Fitting an antibody Fv to UPF0235 protein N825_01235

A lone histidine supplied the only aromatic ring in a site made largely of small side chains and accessible backbone. It belonged to the target, UPF0235 protein N825_01235 from Rhodospirillales, and the binder was an antibody Fv. Every structure and every effect on binding described here was computed rather than measured.

Target sequence: MTPFKPAAGGITVAIRLTPKASRNAVGGIAAGLDAAGQPQAALKVMVTAVPEAGRANEALVKLLAKEWKVAKSSITLVAGATDRNKVLHVAGDTADLMARLNSPAPSPPIQNDPSGRSES

Starting Fv: VH: QITLKESGPTLVKPTQTLTLTCTFSGFSVSTDGVLASWIRQPPGKALEWLASIFNDDKKFNNPSLKSRLTVTKDTSKNQVVLTMTNMDPVDTATYYCARSLFGENATDAFDIWGQGTLVTVSS VL: DIQMTQSPSSLSTSVGDRVTITCRASQDILSLLAWYQQKPGKAPKLLIYAADKLESGVASRFSGSGSGTDFTFTISSLQPEDVATYFCQQYVKFNFTFGQGTKLEIK

In silico complex, binder last:
């Protein structure tokens, strides 16, 4: 079971976020729950930022953009804005993103532009 | 019940700017994971995607039209607005707004469409 | 951009017949393909998403199959209310693109 799924215009990633952690880090894959309370795999992520005024969410996006070598503007929070269980959308070529990010090897940077001219 | 409704002018002259508004009812344009899109259909022809905007204002435009298109969101009115500059008779089409939703148990496809509005571009 | 090619462009058949429409993508779109029904003067209606998943409230006579580049839409037993134009659409990447459509008529 993987936290990475094909989605329109890219992929989605299920996240378990721990704010106010001792360090920023991307952890392993663990069991979690979706918004309906059903089992799903989640990528564990820790950020030092506080969970106020969207600061933890910003830190999450910044950390994952750096880790995945994608633009921050390609990452959208699509579920769980006020919940530690979150879903992100990463825009780009779905097949390339799945191959890069849903793999045991380090992910290479995303080189392709999302379709259309994105602002964010 | 969730509905979308397009509104705006039905007749536009060449070179003018078209502004269309899509009003969401029963659903917030700010809902996590919502993507609002504009799609057009010239009479008797295929659908053409124009532009999309995510709940967090990230935007995507059809690259063949990108300099002509602006999509924005007005959360206070629960609306999405398309602006298209330098209209030409070949832009005559029915313009639809549509929604897709991301997340658990979502289709990602355009599951809700407005009724469409015909925009005729002629002198 | 990913070009979507439908076949046939039109089809005339009888009530109760099995209808098959195909859609080919110019490159691999995984299973991120939708099928829409559009009746004259109306907006498209989503029937099938993810190549083979039936949208809620859609009759079970509609189905889809395929992955990669080749996709098939089937109506198992044509009904009079199924007269419409049918479109495939890829959503693997922006620019989202649609097939040209298949106009379905009853003899």
């Amino acid at each position: 079971m993987t936290p990475f799924k094909p989605a329109a215009g890219g992929i989605t990633v299920a996240i378990r976020l721990t704010p106010k952690a001792s360090r920023n880090a991307v952890g392993g894959i663990a069991a979690g729950l979706d918004a309906a309370g059903q089992p799903q795999a989640a990528l564990k992520v820790m950020v030092t930022a506080v969970p106020e005024a969207g600061r933890a969410n910003e830190a999450l996006v910044k950390l994952l953009a750096k880790e995945w070598k994608v633009a921050k503007s390609s990452i959208t929070l699509v579920a769980g804005a006020t919940d530690r269980n979150k879903v992100l959308h990463v825009a780009g070529d779905t097949a390339d993103l799945m191959a890069r990010l849903n793999s045991p090897a380090p992910s290479p940077p995303i080189q392709n532009d999302p379709s259309g001219r994105s602002e964010s | 019940q969730i509905t979308l409704k397009e509104s705006g002018p039905t007749l536009v002259k060449p070179t003018q700017t078209l502004t269309l508004t899509c009003t969401f009812s029963g659903f917030s344009v700010s809902t996590d994971g919502v993507l609002a899109s504009w799609i057009r259909q010239p009479p008797g022809k295929a659908l053409e995607w124009l532009a999309s905007i995510f709940n967090d204002d990230k935007k995507f435009n059809n690259p063949s039209l990108k300099s002509r298109l602006t999509v924005t969101k007005d959360t206070s009115k629960n609306q999405v607005v398309l602006t298209m500059t330098n209209m030409d008779p070949v832009d005559t089409a029915t313009y639809y707004c549509a929604r897709s939703l991301f997340g658990e148990n979502a289709t990602d496809a355009f599951d809700i469409w407005g009724q469409g509005t015909l925009v005729t571009v002629s002198s | 951009d990913i070009q979507m090619t439908q076949s046939p462009s039109s089809l005339s058949t009888s009530v109760g017949d099995r209808v098959t429409i195909t859609c080919r993508a110019s490159q691999d779109i995984l299973s991120l393909l939708a099928w829409y029904q559009q009746k004259p003067g109306k907006a498209p209606k989503l029937l099938i998403y993810a190549a083979d998943k039936l949208e809620s409230g859609v009759a079970s006579r509609f189905s889809g199959s395929g992955s990669g580049t080749d996709f098939t839409f089937t109506i198992s037993s044509l009904q009079p209310e199924d007269v419409a134009t049918y479109f495939c659409q890829q959503y693997v990447k922006f620019n989202f693109t649609f097939g040209q459509g298949t106009k379905l008529e009853i003899k």

Binder residues are labelled VH or VL and numbered sequentially along each chain. At the start, CDR-H1 and CDR-H2 lay along the target strand running from I75 to A79, while CDR-H3 and VL gathered around target P6 to G9. VH F54 and VH F102 rested against the histidine, H89. Each design was made from the best one so far, the incumbent, and compared with it.

The first replacement, VH D32->W in CDR-H1, left computed binding about the same. The aspartate had only grazed target V78 to A81, whereas the tryptophan packed against target L77 and A81. The added contact brought no clear benefit, perhaps because the large ring remained partly exposed, and the starting Fv stayed the incumbent.

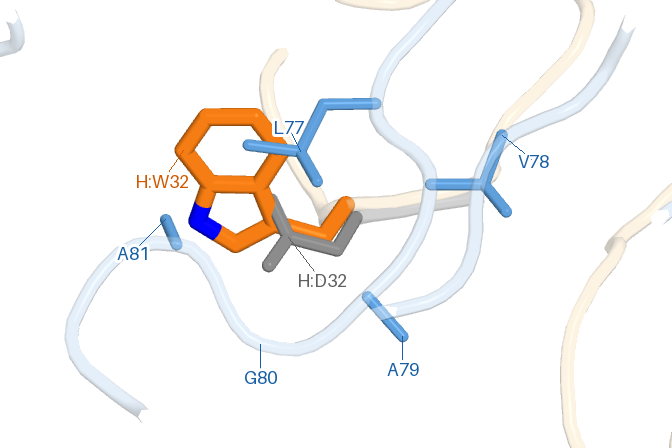
VH D32->W is shown with the old side chain in gray, the new one in orange and target L77 to A81 in blue. In every panel, a dashed line is a polar contact in that particular model; only those that persist from model to model count as bonds in the text.

With VH N55->L in CDR-H2, computed binding went down sharply. The asparagine had made only glancing contact with target T76 and L77, yet the leucine design could not be placed reliably on the target. Leucine cannot hydrogen-bond through its side chain, so it may have been a poor neighbour for the polar backbone of that strand.

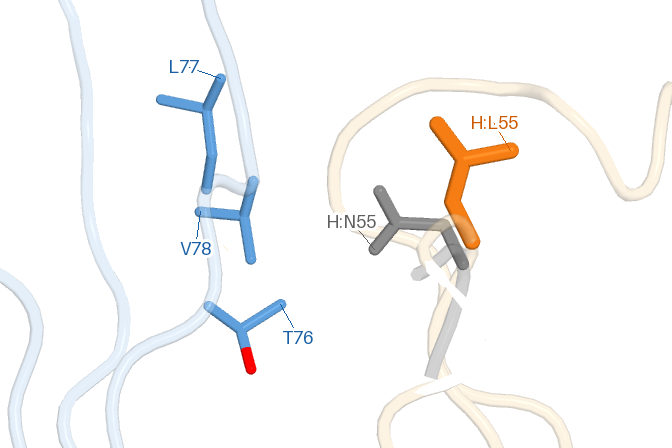
VH N55->L is shown beside target T76, L77 and V78.

VH E104->W, in CDR-H3, was predicted to strengthen binding, and this design became the incumbent. The glutamate had lain against target D34 and hydrogen-bonded to Q40. The tryptophan spread across target P3, F4, K5, V13, A14 and Q40, with a backbone hydrogen bond to K5. The pose shifted as well: VH N105 gained a hydrogen bond to target D34, VL V92 paired its backbone with that of target G9, and VH F102 left target A7. Burying a broad ring and removing a negative charge beside an aspartate could both have helped.

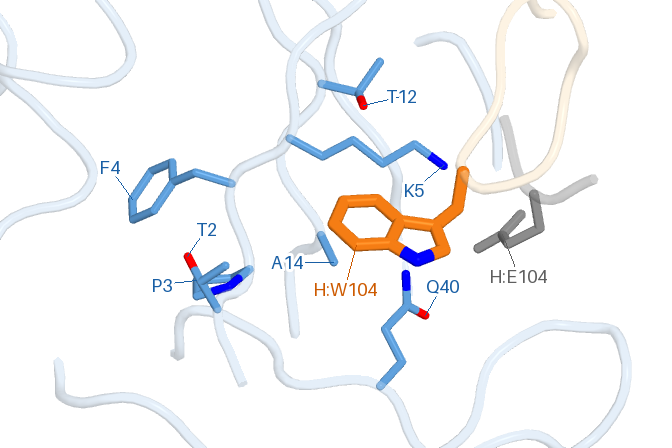
VH E104->W is shown with target T2 to K5, T12, A14 and Q40.

Computed binding held roughly level after VH F60->Y in CDR-H2, and the replacement was not kept. Both rings rested on target A91, and the added hydroxyl found no evident partner.

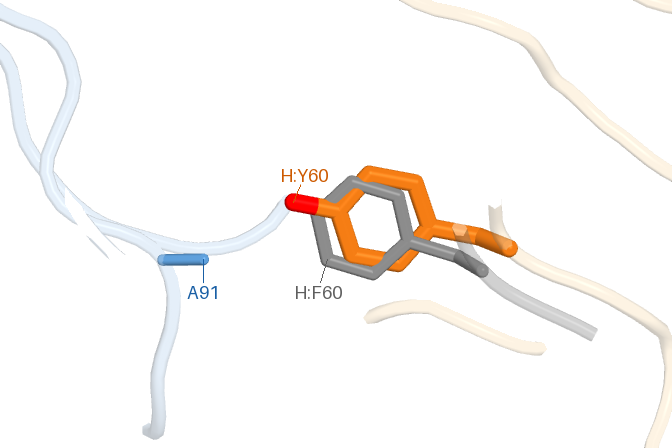
VH F60->Y is shown next to target A91.

The design with VL Y91->H in CDR-L3 was predicted to bind more weakly than the incumbent. Like the tyrosine, the histidine packed against target A8 and shared a backbone hydrogen bond with G9, so the contacts did not explain the loss. Possibly the smaller, more polar ring covered the alanine less well.

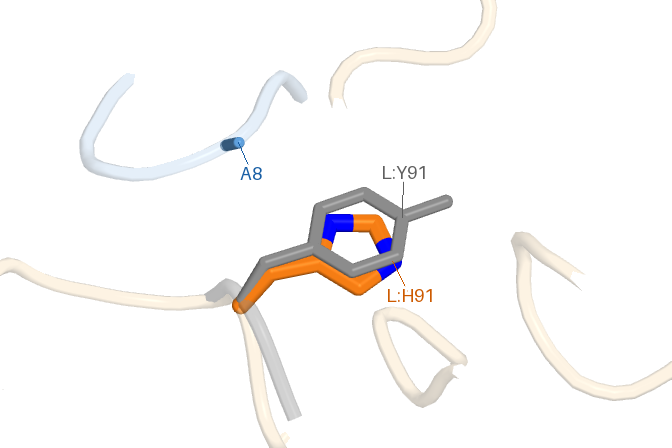
VL Y91->H is shown beside target A8.

VH G103->L in CDR-H3 was predicted to weaken binding greatly. The glycine had skimmed target T12, V78 and V87, and with leucine no dependable model of the complex emerged. Glycine takes little room and allows backbone angles that other residues disfavor, so leucine may have crowded the target or distorted the loop carrying VH W104.

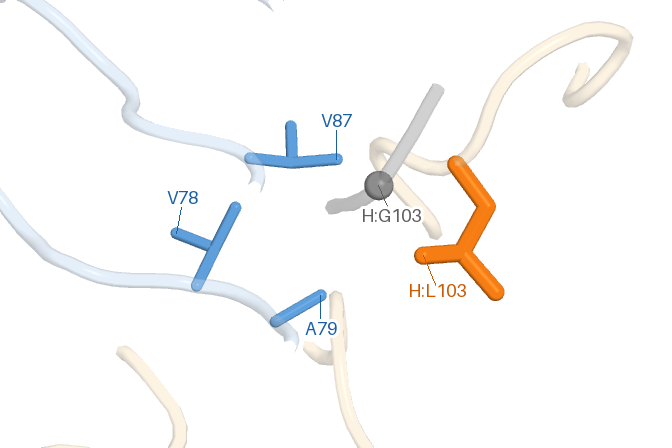
VH G103->L is shown with target V78, A79 and V87.

Under the combination VH W104->D/VH N105->E/VL Y91->H, computed binding went far down. In the incumbent, the tryptophan had covered a broad patch, the asparagine had bonded to target D34, and the tyrosine had held target A8 and G9. The variant's position was too uncertain to assign new contacts. Losing the large ring while bringing two carboxylates near target D34 was a plausible cause, but the VL replacement had already been unfavorable alone, and the separate shares could not be told.

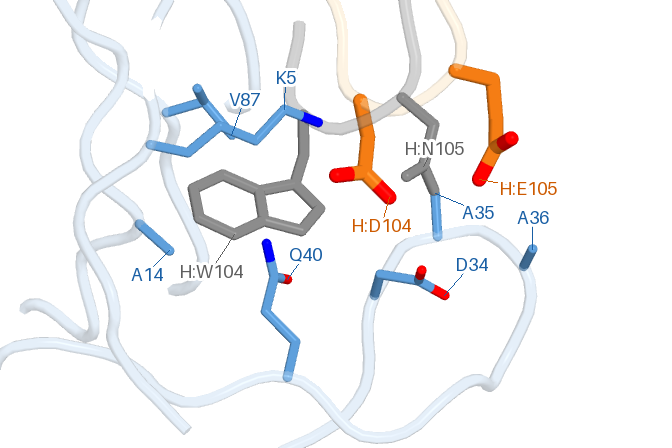
VH W104->D/VH N105->E is laid onto the earlier design's pose, among target residues including K5, A14, D34 and Q40.

VL K93->H in CDR-L3 made little difference to predicted binding. The lysine had brushed target G9 and D93, and the histidine settled more closely against D93. As at VH position 32, closer contact was not enough to displace the incumbent.

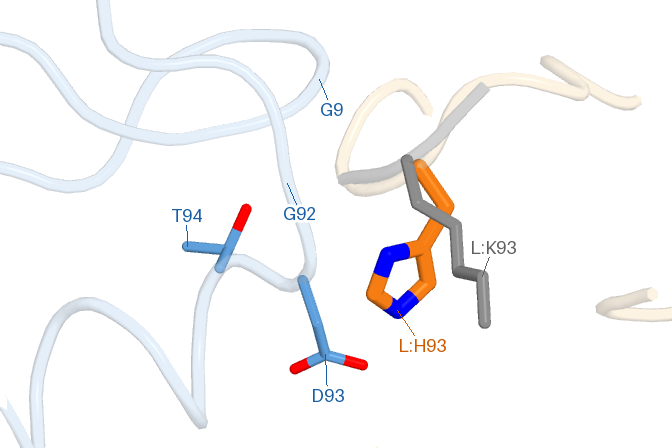
VL K93->H is shown with target G9, G92, D93 and T94.

Computed binding dropped steeply with VH K58->M in CDR-H2. In the incumbent, the lysine touched target S73 to T76 only lightly, and the methionine design yielded no trustworthy pose. Such faint contacts did not account for so large a loss. The lysine had, however, hydrogen-bonded to the backbone of target I75 in the starting Fv, which suggested a role for the charged amino group that methionine lacks.

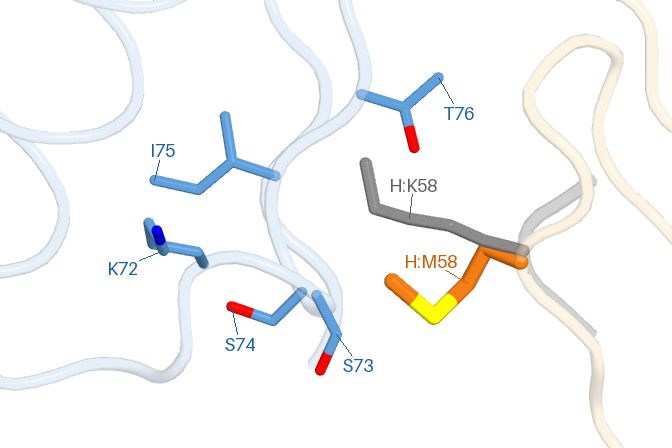
VH K58->M is laid onto the earlier design's pose beside target K72 to T76.

The replacement VH G33->E in CDR-H1 sent computed binding far down. The glycine had formed a backbone-to-backbone hydrogen bond with target V78, whereas the glutamate design had no well-defined placement. Such a bond draws two main chains close together, probably leaving little space for a long, charged side chain.

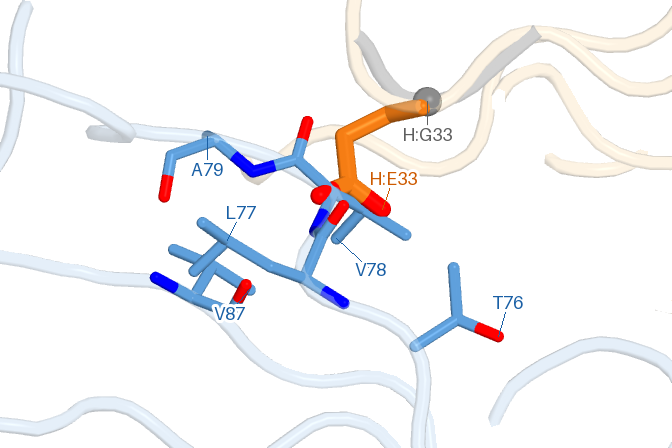
VH G33->E is laid onto the earlier design's pose with target T76 to A79 and V87.

With VH F60->Y/VH D108->E/VL K93->N, computed binding went up, and all three replacements joined VH W104 in the incumbent. In CDR-H3, VH E108 kept the aspartate's hydrogen bond to the backbone of target A8 and its packing against A7, though not against A8. VH Y60 sat more loosely on target A91 than the phenylalanine had, and VL N93 just reached target G9, without the lysine's light touch on D93.

Elsewhere, VH F54 gained contact with target V78, VH N105 bonded to target K5, and VL F94 met target A8. VL L32 and VL V92 lost their packing against target P6 and T94, respectively. The tyrosine had been neutral alone, which pointed toward the other two replacements, but this comparison could not divide the credit.

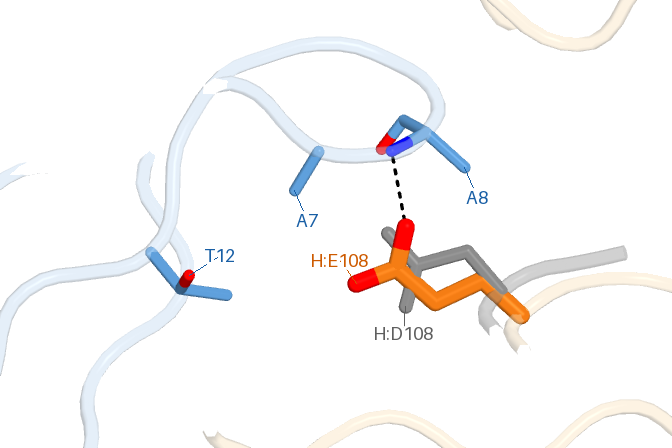
VH D108->E is shown with target A7, A8 and T12.

VH N55->H in CDR-H2 was predicted to strengthen binding and was carried forward. Where the asparagine had merely approached the strand, the histidine hydrogen-bonded to the backbone of target L77 and packed against V78. VH K58 and VH Y60 closed onto target I75 and A91, while VH W104 gained target D34 and gave up P3, F4 and its bond to K5. Histidine offers both a polar nitrogen and a flat packing face. That pairing may explain why it surpassed the smaller asparagine while the purely nonpolar leucine had done so poorly.

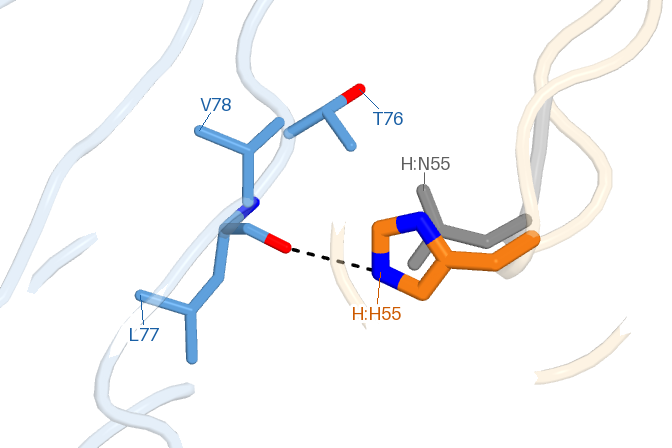
VH N55->H is shown alongside target T76, L77 and V78.

After VL L32->V in CDR-L1, computed binding went down. The leucine had packed against target P6 and A7, but the valine scarcely reached P6, A7 or A8. Across the interface, VH D56 and VH K58 also lost their packing against target T76 and I75. Valine is hydrophobic too, so the likely shortcoming was length: small target side chains leave the binder to span the gap.

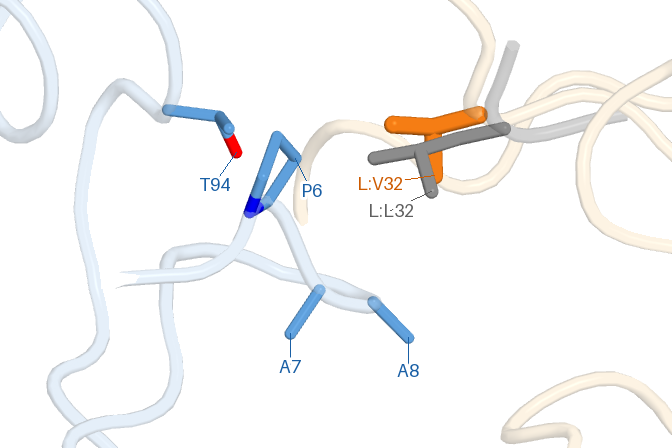
VL L32->V is shown with target P6, A7, A8 and T94.

A large fall in predicted binding followed VH E108->I. The glutamate had lain against target A7 and bonded to the backbone of A8, while the isoleucine kept no consistent contact. VH F102 and VH T107 moved onto target A7, and VL L30 onto target T94. Against those gains, VH D56 lost target T76, VH W104 lost target A14, and VH N105 lost its bond to target D34. Although the alanines made this patch look nonpolar, it apparently needed an acceptor for a backbone NH.

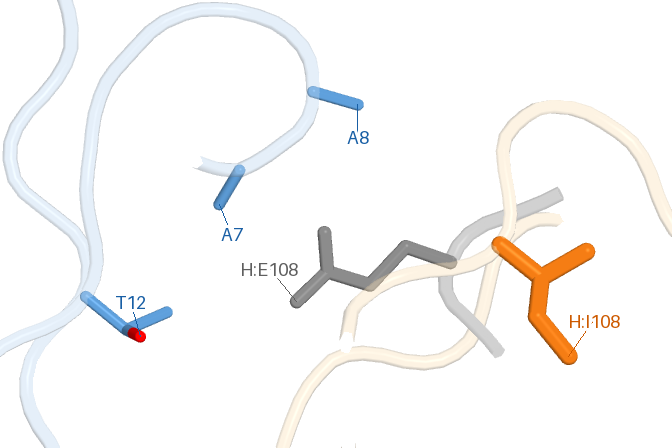
VH E108->I is shown near target A7, A8 and T12.

VH K58->N was predicted to weaken binding severely. In this incumbent the lysine packed against target S73 and I75 and hydrogen-bonded to the I75 backbone. The asparagine design could not be positioned with confidence. Methionine had offered length without polarity and asparagine offered polarity without length, so the position seemed to need lysine's reach together with its charged tip.

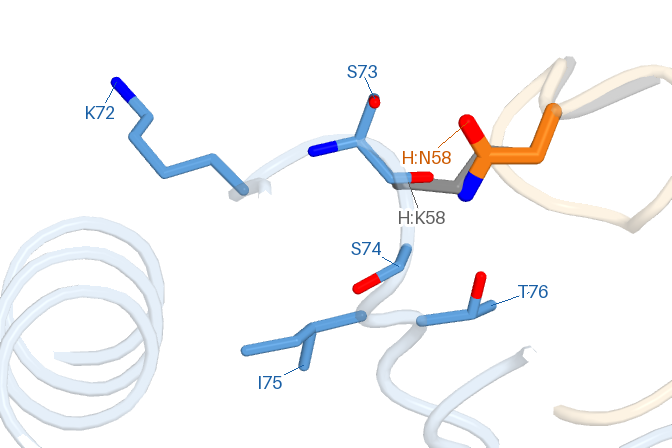
VH K58->N is laid onto the earlier design's pose next to target K72 to T76.

When VH E108->D restored the starting residue, computed binding went down. The aspartate kept the hydrogen bond to the backbone of target A8 and packed against both A7 and A8, so the local contacts did not reveal why. Further away, VH D56 lost target T76, and VH W104 moved from target D34 and A35 back to P3 and K5. Glutamate's extra methylene may have allowed the same bond with a better overall fit. This single replacement supported a contribution from VH E108 to the earlier three-replacement gain.

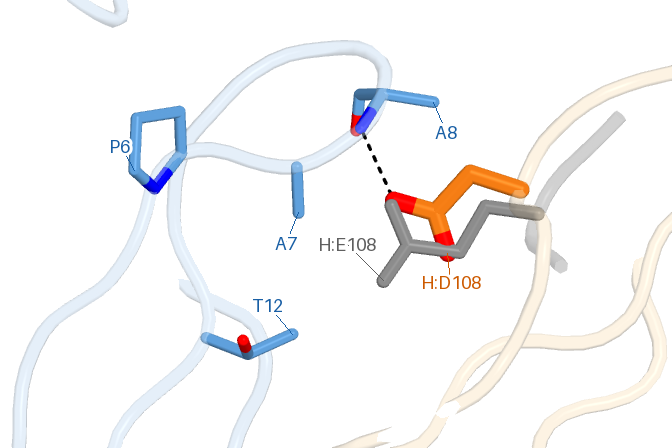
VH E108->D is shown with target P6, A7, A8 and T12.

The best design overall carried VH N55->H/VH F60->Y/VH E104->W/VH D108->E/VL K93->N. It was predicted to bind far more strongly than the starting Fv, and its interface was modelled with confidence.

Final Fv: VH: QITLKESGPTLVKPTQTLTLTCTFSGFSVSTDGVLASWIRQPPGKALEWLASIFHDDKKYNNPSLKSRLTVTKDTSKNQVVLTMTNMDPVDTATYYCARSLFGWNATEAFDIWGQGTLVTVSS VL: DIQMTQSPSSLSTSVGDRVTITCRASQDILSLLAWYQQKPGKAPKLLIYAADKLESGVASRFSGSGSGTDFTFTISSLQPEDVATYFCQQYVNFNFTFGQGTKLEIK

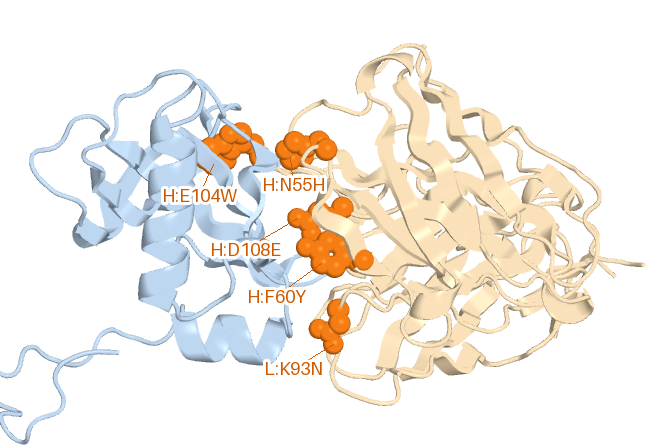
The whole final complex is shown with the target in pale blue, the binder in pale orange and the side chains that differ from the start as orange spheres.

Against this target, the predictions favored a binder that satisfied exposed backbone and packed closely around it. Along the strand, that meant glycine at VH 33 to pair with target V78, histidine at VH 55 to bond to target L77, and a long, positively charged lysine at VH 58 to reach target I75. Around target P6 to G9, it meant an acceptor at VH 108, with glutamate preferred to aspartate, supported by tyrosine at VL 91 and leucine at VL 32. A large aromatic residue was favored at VH 104, where tryptophan finally lay among target A14, D34, A35, Q40 and N85 to V87. VH F54 and VH F102 still covered target H89, though neither was varied.

VH 32, VH 60 and VL 93 tolerated the replacements tried, with no gain traceable to any one of them. The predictions argued against bulky side chains at VH 33 or VH 103, purely nonpolar ones at VH 55, VH 58 or VH 108, and smaller ones at VH 58, VL 32 or VL 91. More tentatively, they also disfavored acidic side chains beside target D34.